# Fitting a minibinder to a DUF779 domain-containing protein

The binder covers a surface of a DUF779 domain-containing protein built mostly from loops, with exposed hydrophobic side chains, charged groups and a glycine-rich stretch. All structures and outcomes here are computed, so each change in binding is a prediction, not a measurement.

Target sequence: MDTATDTALQAASDAAANRPDQSGIVPRVLATPAALELIAALRADHGALLFHQSGGCCDGSSPMCYPVGDFIVGDRDVHMGEIGGAPFYMSPSQFDYWKHTQLIIDVVPGRGGMFSLENGRDVRFLTRSRLFADEELDRLAPVGEGPAT

Starting binder, 70 residues: QHYSYKEAQKLFEKLSELVDDLDDFFEHEEEMREKLKNFLEKNGYKDLTDEEMDEFMFMFKDYLERYKYR

Co-folded model of the target and the binder:
Amino acid sequence: MDTATDTALQAASDAAANRPDQSGIVPRVLATPAALELIAALRADHGALLFHQSGGCCDGSSPMCYPVGDFIVGDRDVHMGEIGGAPFYMSPSQFDYWKHTQLIIDVVPGRGGMFSLENGRDVRFLTRSRLFADEELDRLAPVGEGPAT
Amino acid sequence: QHYSYKEAQKLFEKLSELVDDLDDFFEHEEEMREKLKNFLEKNGYKDLTDEEMDEFMFMFKDYLERYKYR
Repeated sequence: MDTATDTALQAASDAAANRPDQSGIVPRVLATPAALELIAALRADHGALLFHQSGGCCDGSSPMCYPVGDFIVGDRDVHMGEIGGAPFYMSPSQFDYWKHTQLIIDVVPGRGGMFSLENGRDVRFLTRSRLFADEELDRLAPVGEGPAT
Repeated sequence: QHYSYKEAQKLFEKLSELVDDLDDFFEHEEEMREKLKNFLEKNGYKDLTDEEMDEFMFMFKDYLERYKYR
């Protein structure tokens, strides 16, 4: 049960919502300050990064962090936005699952995915999500298709 | 633990030559899992746990879908 997770979701959402948005656009993916700090550390160690939301059997898929050039972003992968300067992708089937929610990427204690760059640091990236409010639907950031540039 | 996707991808590419289509893979999933495990062990991935093998299998399936079939 996720009572502590619900509080963490609210805190992460509040922190991410304070990010400037000059046009009133609602981003589809955000990162908590803890996630931004880990992204910066990983970028310092590995260079340019990308994220790909891994699929799973249930709703347990994890955000995977890779060095740019290692993971193949598919031509039909959905570009959701950027976190910490890293593009965030997911497959079309993952997008069908997540498209009605804002993803808030957080960091918690634990073991990251086997191929994810944070593995071995005793923390892992975690996808939290909230349903978009009805009034946000007309202002959602557009998605892209395939790798940026 | 120190697993590079780029290094694993090279092995996935070689093994993918044995997969005719995704339906064939799913029909022979246990056989393909054993082939992947043996191939990984010969290529430096020693003493893989069942959990690690599950993750390799998941990533191999993802590779096949992304590279060969979409």

At the start, the binder's N-terminal loop and helix 1 lie against target Y66, D70, F71, M114 and F115. Its helix 4 also covers target M114 and F115, and reaches target G55, G56, F71, I72 and D77. Each variant is built on the best design so far and compared with it.

## The N-terminal loop and the target's hydrophobic patch

Variant 1. Binder H2, in the opening loop, has no steady target contact, while M59 in helix 4 rests on target F115. What do H2R and M59H do?

Result: The pair is predicted to be advantageous and is carried forward. Binder R2 forms a salt bridge with target D70, hydrogen-bonds to the F115 backbone and lies against F115, L117 and N119. Binder H59 touches both target M114 and F115, although binder E55 loses its hydrogen bond to the M114 backbone. Arginine's reach and charge plausibly suit this mixed surface, but either substitution could contribute.

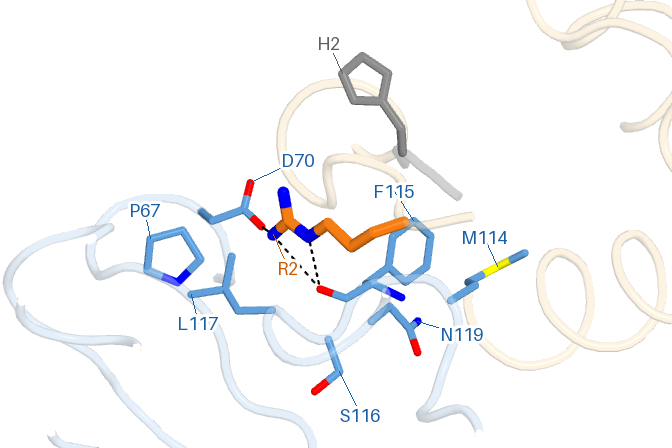
H2R (old side chain gray, new orange) beside target D70, F115, L117 and N119 (blue). The close-ups each come from a single predicted structure, whose polar contacts are dashed; some don't hold up in repeat predictions, and the text doesn't count them.

Variant 2. In helix 1, binder Y5 packs against target Y66, D70, F71 and F115, and K6 touches D70. Both make backbone hydrogen bonds to D70. How do Y5R and K6E fare?

Result: The variant ranks far lower, and the prediction cannot place it with confidence. Removing a ring from an aromatic cluster and putting a negative charge beside target D70 are both plausible causes.

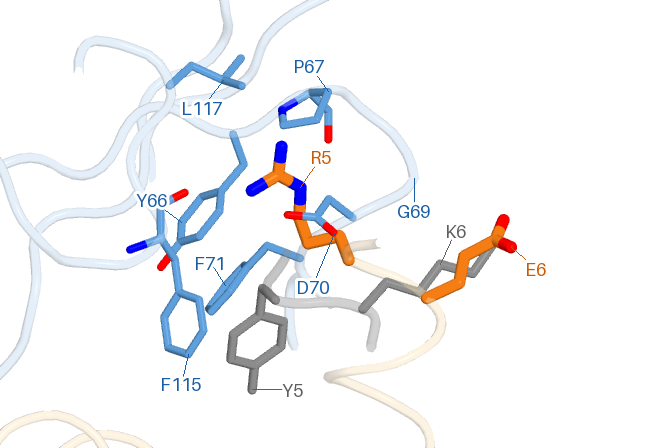
Y5R and K6E laid onto the earlier design's pose, near target Y66, D70, F71 and F115.

## The rim and the target's glycine-rich loop

Variant 3. Binder Y67, in helix 4, makes no lasting contact with the target. What follows from Y67E?

Result: It is predicted to strengthen binding and is kept. Binder E67 does not engage the target either. Elsewhere, binder E55 regains its hydrogen bond to the target M114 backbone, while binder H59 slips off M114. The benefit may be indirect, through a small shift of helix 4.

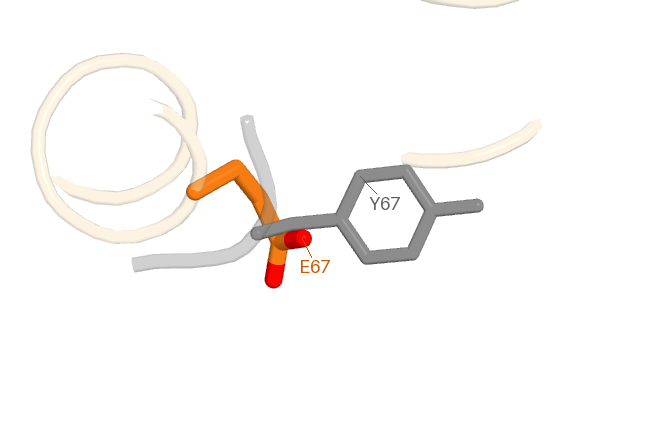
Y67E, with no target residue close enough to draw.

Variant 4. At the binder's two ends, Q1 grazes target M114 and N119, and R70 grazes target R76. Do Q1E and R70L matter?

Result: They are predicted to be tolerated, with no gain, and are not kept. Binder E1 makes a backbone hydrogen bond to target N119, and binder L70 has no steady partner. Binder R2, F58 and H59 add contacts with target P67, G60 and M64 respectively, but binder R66 loses its salt bridge to target D77. These changes may offset one another.

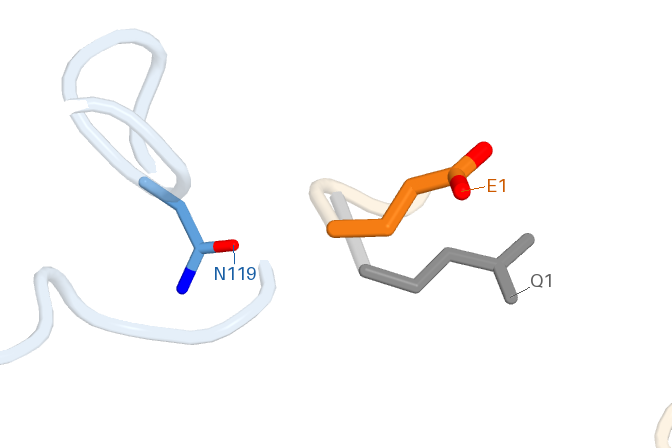
Q1E beside target N119.

Variant 5. Binder L15 in helix 1, K46 in a loop and D62 in helix 4 all lack steady target contacts. What about L15M, K46L and D62E?

Result: The variant ranks about level and is set aside. The longer binder E62 reaches the backbone of target G55 with a hydrogen bond, and binder H59 returns to target M114, while the other new side chains stay clear. An added hydrogen bond does not guarantee a predicted gain.

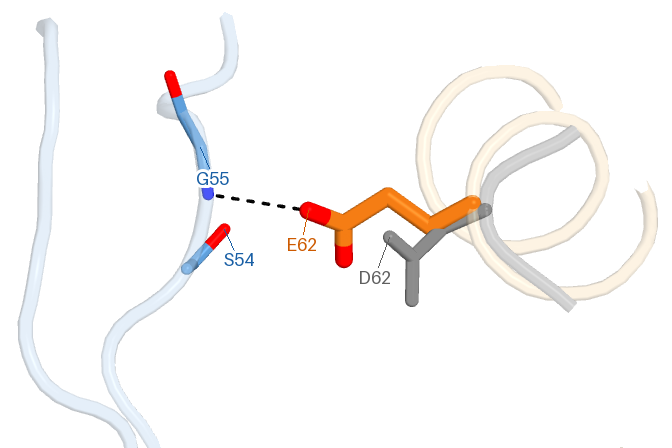
D62E beside target S54 and G55.

Variant 6. Binder D47, in a loop, and D62 have no steady target partner, while Y69, near the C-terminus, makes a backbone hydrogen bond to target R76. What happens with D47G, D62E and Y69F?

Result: This combination comes out ahead in the prediction, and all three are carried forward. Binder E62 again bonds to target G55, and binder H59 regains target M114. Binder G47 and F69 make no steady contact, and binder R70 now sits near the like-charged target R76. Since variant 5 gains the same hydrogen bond without advancing, D62E cannot simply take the credit.

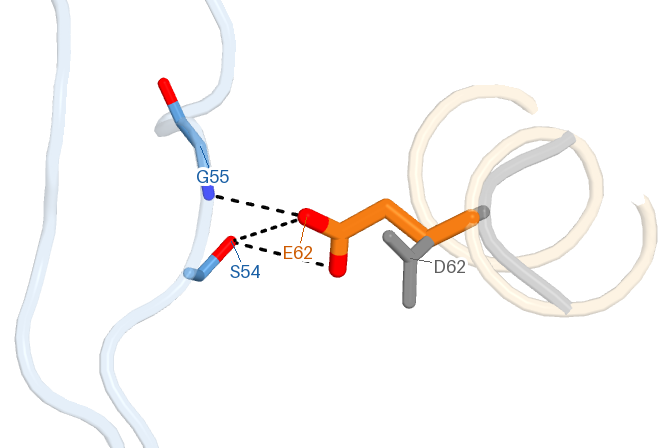
D62E near the target's S54 and G55.

## The binder's helices 1 to 3

Variant 7. Binder Q9 and E17, both in helix 1, have no steady target contact. What is the effect of Q9E and E17K?

Result: The prediction is essentially unchanged, and the pair is not adopted. Neither new charge finds a target partner, which probably explains the indifference. Binder F58 loses contact with target C57 at no evident cost.

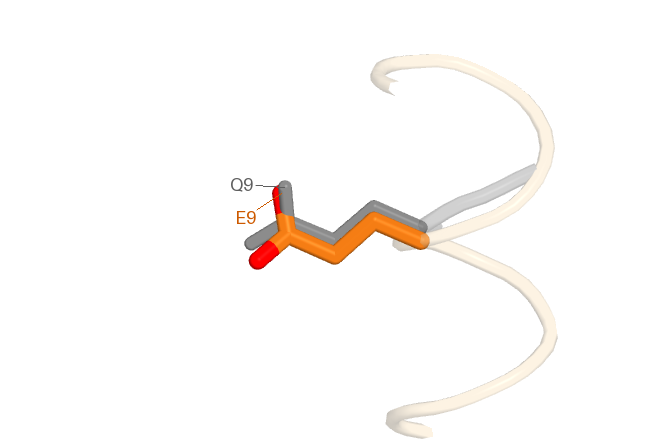
Q9E, with no target residue near enough to show.

Variant 8. Binder F26 in helix 2 and N38 and F39 in helix 3 do not engage the target. How do F26K, N38K and F39L compare?

Result: They are predicted to be tolerated, and the best design so far stays as it is. The new side chains also stay off the target, suggesting that the interface does not depend on either phenylalanine.

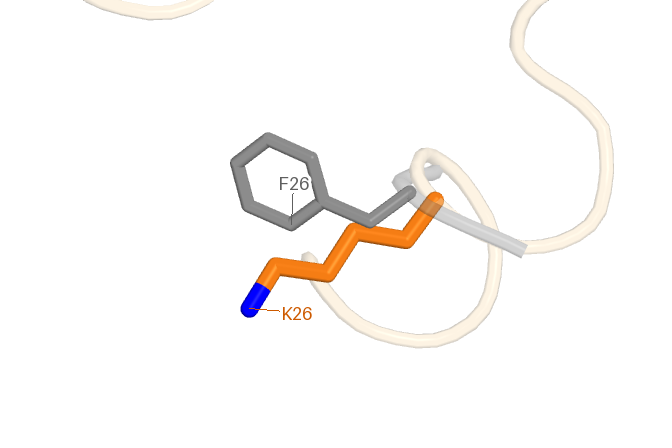
F26K, with no target residue within drawing range.

## Contacts with target D70, F71 and G55

Variant 9. Binder R2 pairs with target D70 and lies along F115, L117 and N119. Binder K6 touches target D70, binder E62 bonds to target G55, and binder R66 rests on target F71. What do R2L, K6R, E62A and R66K do together?

Result: They are predicted to be severely damaging, and no reliable binding pose emerges. K6R and R66K preserve charge, whereas leucine and alanine cannot make the polar side-chain bonds of binder R2 and E62. Those losses are likely suspects, though none is isolated.

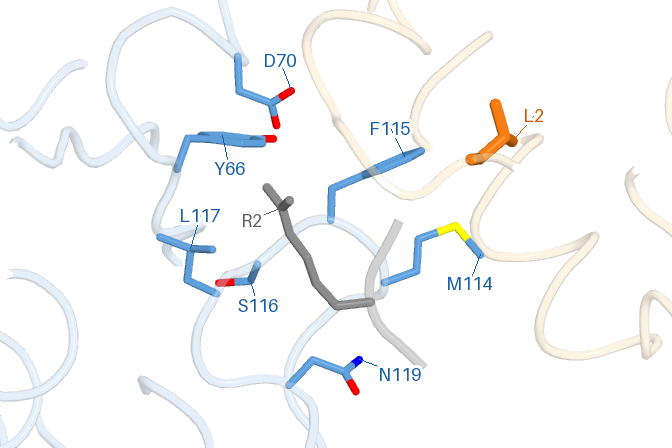
R2L laid onto the earlier design's pose, near target D70, F115, L117 and N119.

Variant 10. Binder R2 and R66 make the same contacts as before, and F58 in helix 4 lies against target G55, G56 and C57. What comes of R2N, F58Y and R66E?

Result: The variant falls far behind in the prediction. Binder N2 only brushes target M114, S116, L117 and N119, binder Y58 keeps the glycines but loses target C57, and binder E66 leaves target F71. Binder H59 also loses target M114, and binder E62 its bond to target G55. Asparagine is probably too short, as well as uncharged, to stand in for arginine, but helix 4 loosens too.

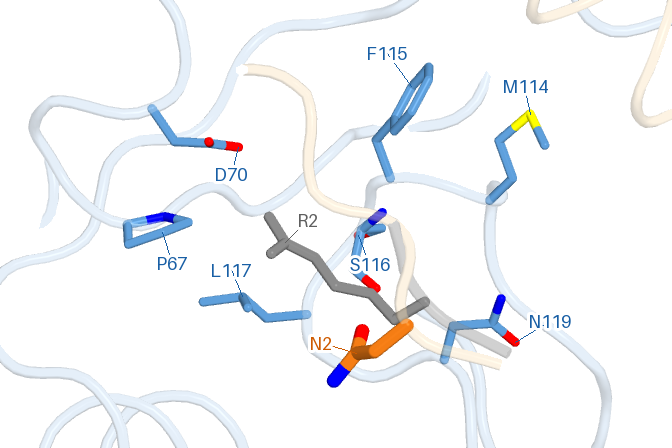
R2N beside target D70, M114, F115, L117 and N119.

## The helical framework and the patch around target F115

Variant 11. Binder Q9 and L15 in helix 1, D23 in helix 2 and E29 in helix 3 have no steady target contacts. How do Q9E, L15M, D23E and E29Y fare?

Result: The variant ranks higher, and all four are carried forward. None of the new residues engages the target, so contacts do not explain the gain. Q9E and L15M also appear in earlier variants that rank level, which hints at a role for the other two or for the combination.

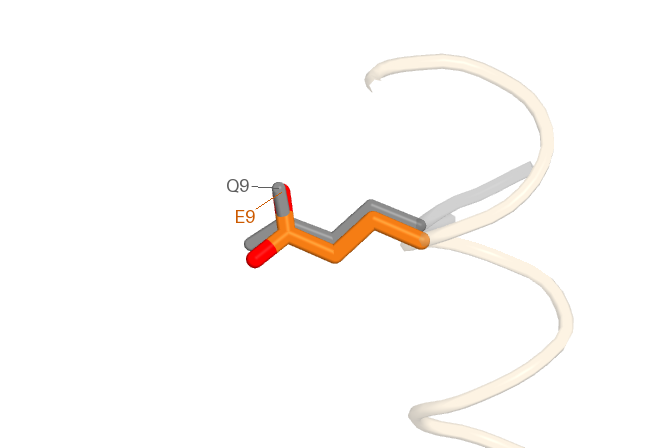
Q9E, shown with no target residue in range.

Variant 12. Binder Y5 sits against target Y66, F71 and F115, with a backbone hydrogen bond to D70. Binder H59 now touches target M64, M114 and F115. What do Y5H and H59A change?

Result: They are predicted to weaken binding and are dropped. Binder H5 retains the tyrosine's partners, but binder A59 reaches only target F115. New contacts from binder R2 to target S116 and from binder K6 to the target D70 backbone do not compensate. Lost coverage of the methionines is a likely cost, and the smaller, more polar ring at binder position 5 may add to it.

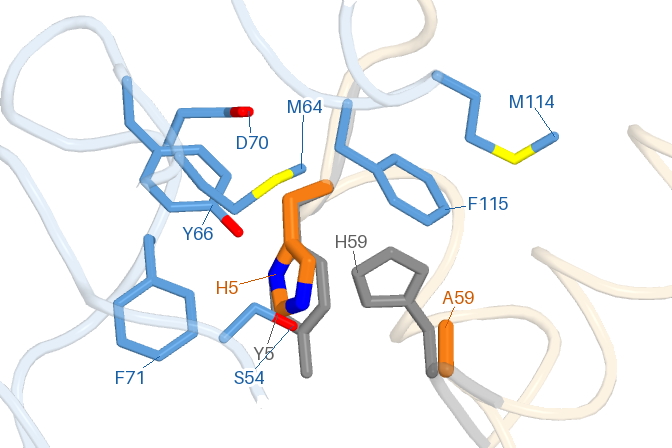
Y5H and H59A among target M64, Y66, F71, M114 and F115.

Variant 13. Binder N38 and F39 in helix 3 still lack target contacts. What do N38K and F39L do without F26K?

Result: The ranking holds about steady, and they are not kept. As in variant 8, neither new residue engages the target, so these positions seem to have little influence on the interface.

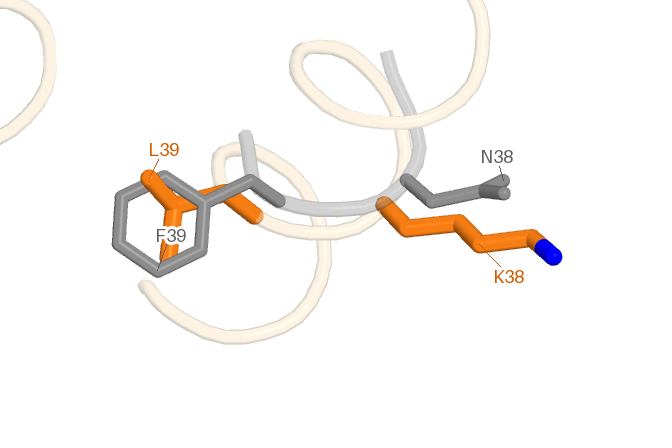
N38K and F39L, with no target residue close enough to include.

Variant 14. Binder R2 pairs with target D70 and contacts F115, L117 and N119, while binder H59 covers target M64, M114 and F115. What if R2H and H59M restore the starting residues?

Result: The reversal is predicted to weaken binding greatly. Binder H2 still hydrogen-bonds to the target F115 backbone and touches F115, S116 and L117, but the salt bridge is gone. Binder M59 touches only target F115. This supports the value of the pair from variant 1 without separating its members.

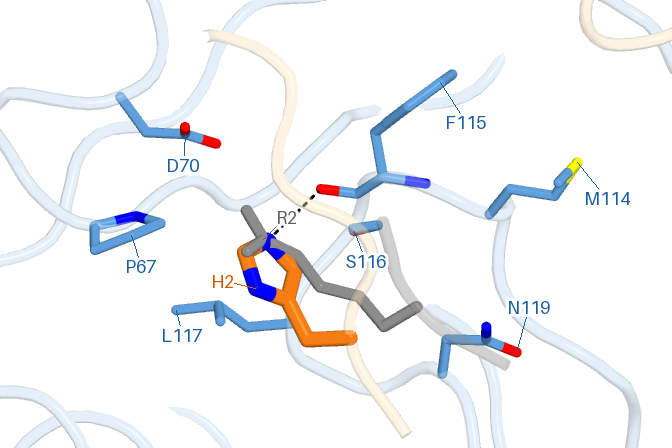
R2H beside target D70, F115, S116 and L117.

Variant 15. Binder E17 and L18 in helix 1 have no steady target contact, and E52 in helix 4 leans on target M114. How do E17K, L18E and E52L fare?

Result: The variant comes out behind in the prediction. Binder L52 still touches target M114, and K17 and E18 find no partner, but binder F56 loses target F115. E17K is tolerated in variant 7, so suspicion falls on the others. A charge replacing binder L18 might disturb packing between the helices.

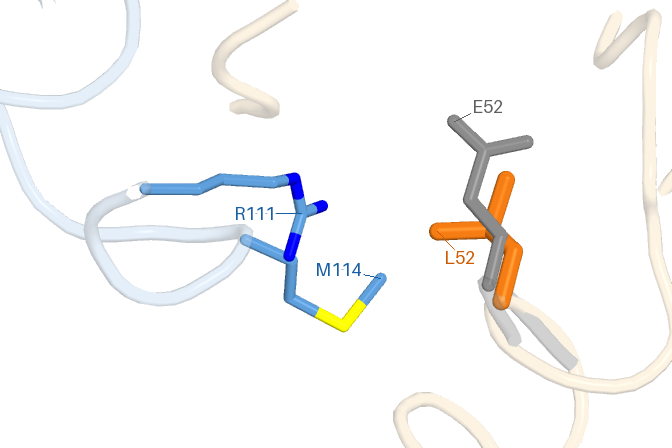
E52L beside target R111 and M114.

Variant 16. In the opening loop, binder R2 and S4 both engage target D70, by a salt bridge and a hydrogen bond respectively. What is the effect of R2K and S4P?

Result: The pair is predicted to be damaging. Binder K2 has no steady contact despite its charge, and binder P4 only skims target D70 and F115. Binder Q1 trades target N119 for D70 and L117, and binder F58 gains target S54, while binder Y3 loses its backbone bond to target M114 and binder H59 leaves M114. Lysine lacks arginine's flat bonding group and proline lacks serine's hydroxyl, so either could unsettle the loop.

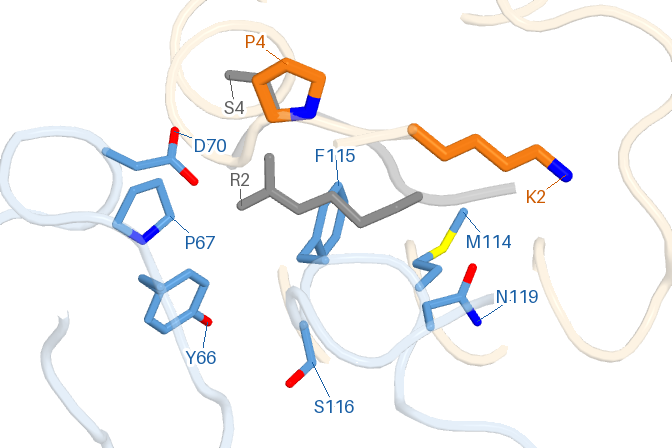
R2K and S4P near target D70, M114, F115 and N119.

Variant 17. Binder M32, in helix 3, has no lasting target contact. Does M32I make a difference?

Result: It is predicted to be tolerated, without benefit, and is not adopted. Binder I32 also stays off the target, and one hydrophobic residue probably serves as well as the other here.

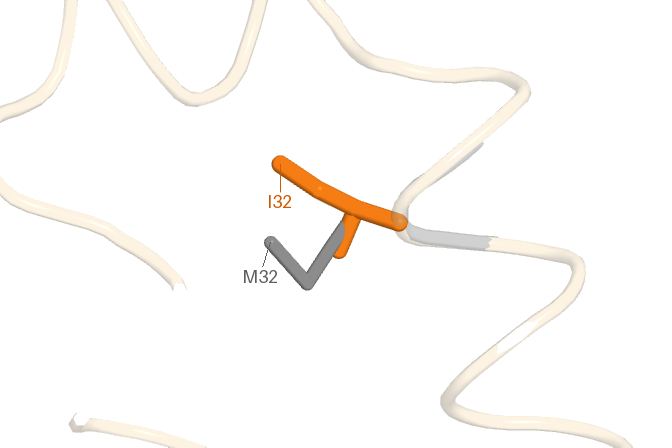
M32I, with no target residue near enough to draw.

Variant 18. Binder R2 links target D70 with F115, L117 and N119, and binder Y5 packs against target Y66, F71 and F115. What do R2Y and Y5M do?

Result: The variant ranks much lower. Binder Y2 lies against target H46 and L117, with no bond to D70 or F115. Binder M5 keeps target Y66, F115 and the backbone bond to D70 but loses F71, and binder H59 leaves target M114. Hydrophobic bulk apparently cannot replace the salt bridge and the ring together.

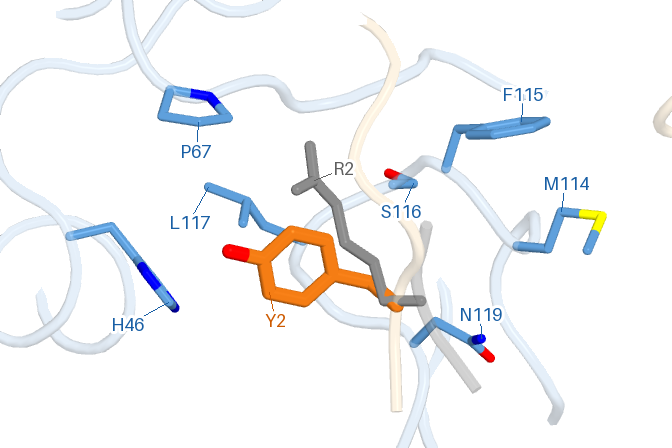
R2Y beside target H46, F115 and L117.

## What this target wants

The best design overall is variant 11, which ranks far higher than the start and has a confidently predicted interface. It carries H2R, Q9E, L15M, D23E, E29Y, D47G, M59H, D62E, Y67E and Y69F.

Final binder: QRYSYKEAEKLFEKMSELVDDLEDFFEHYEEMREKLKNFLEKNGYKGLTDEEMDEFMFHFKEYLEREKFR

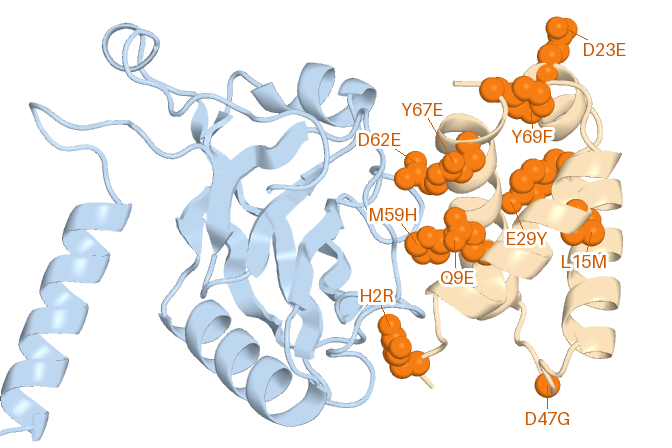
The final complex, with the target pale blue, the binder pale orange and side chains that differ from the start as orange spheres.

The predictions favor a binder that surrounds target M114 and F115 while engaging target D70. At binder position 2 they favor arginine, which pairs with D70 and bonds to the F115 backbone. Binder S4 adds a hydrogen bond to D70, with K6 alongside, and binder Y5 offers a large ring to target Y66, F71 and F115.

Binder Y3, A8, E52 and F56 help cover the hydrophobic patch, and histidine at binder position 59 extends the coverage to target M64. Around it, binder E51 and E55 pair with target R111, binder F58 and E62 meet the target's glycine-rich loop, and binder R66 rests on target F71.

The predictions disfavor replacing binder R2, Y5 or H59: every variant that does so ranks lower, although each carries more than one substitution. They also suggest caution with an acid at binder position 6, proline at 4 or a charge at 18. Positions away from the target are mostly forgiving, and some changes there improve the prediction for reasons the contacts do not reveal.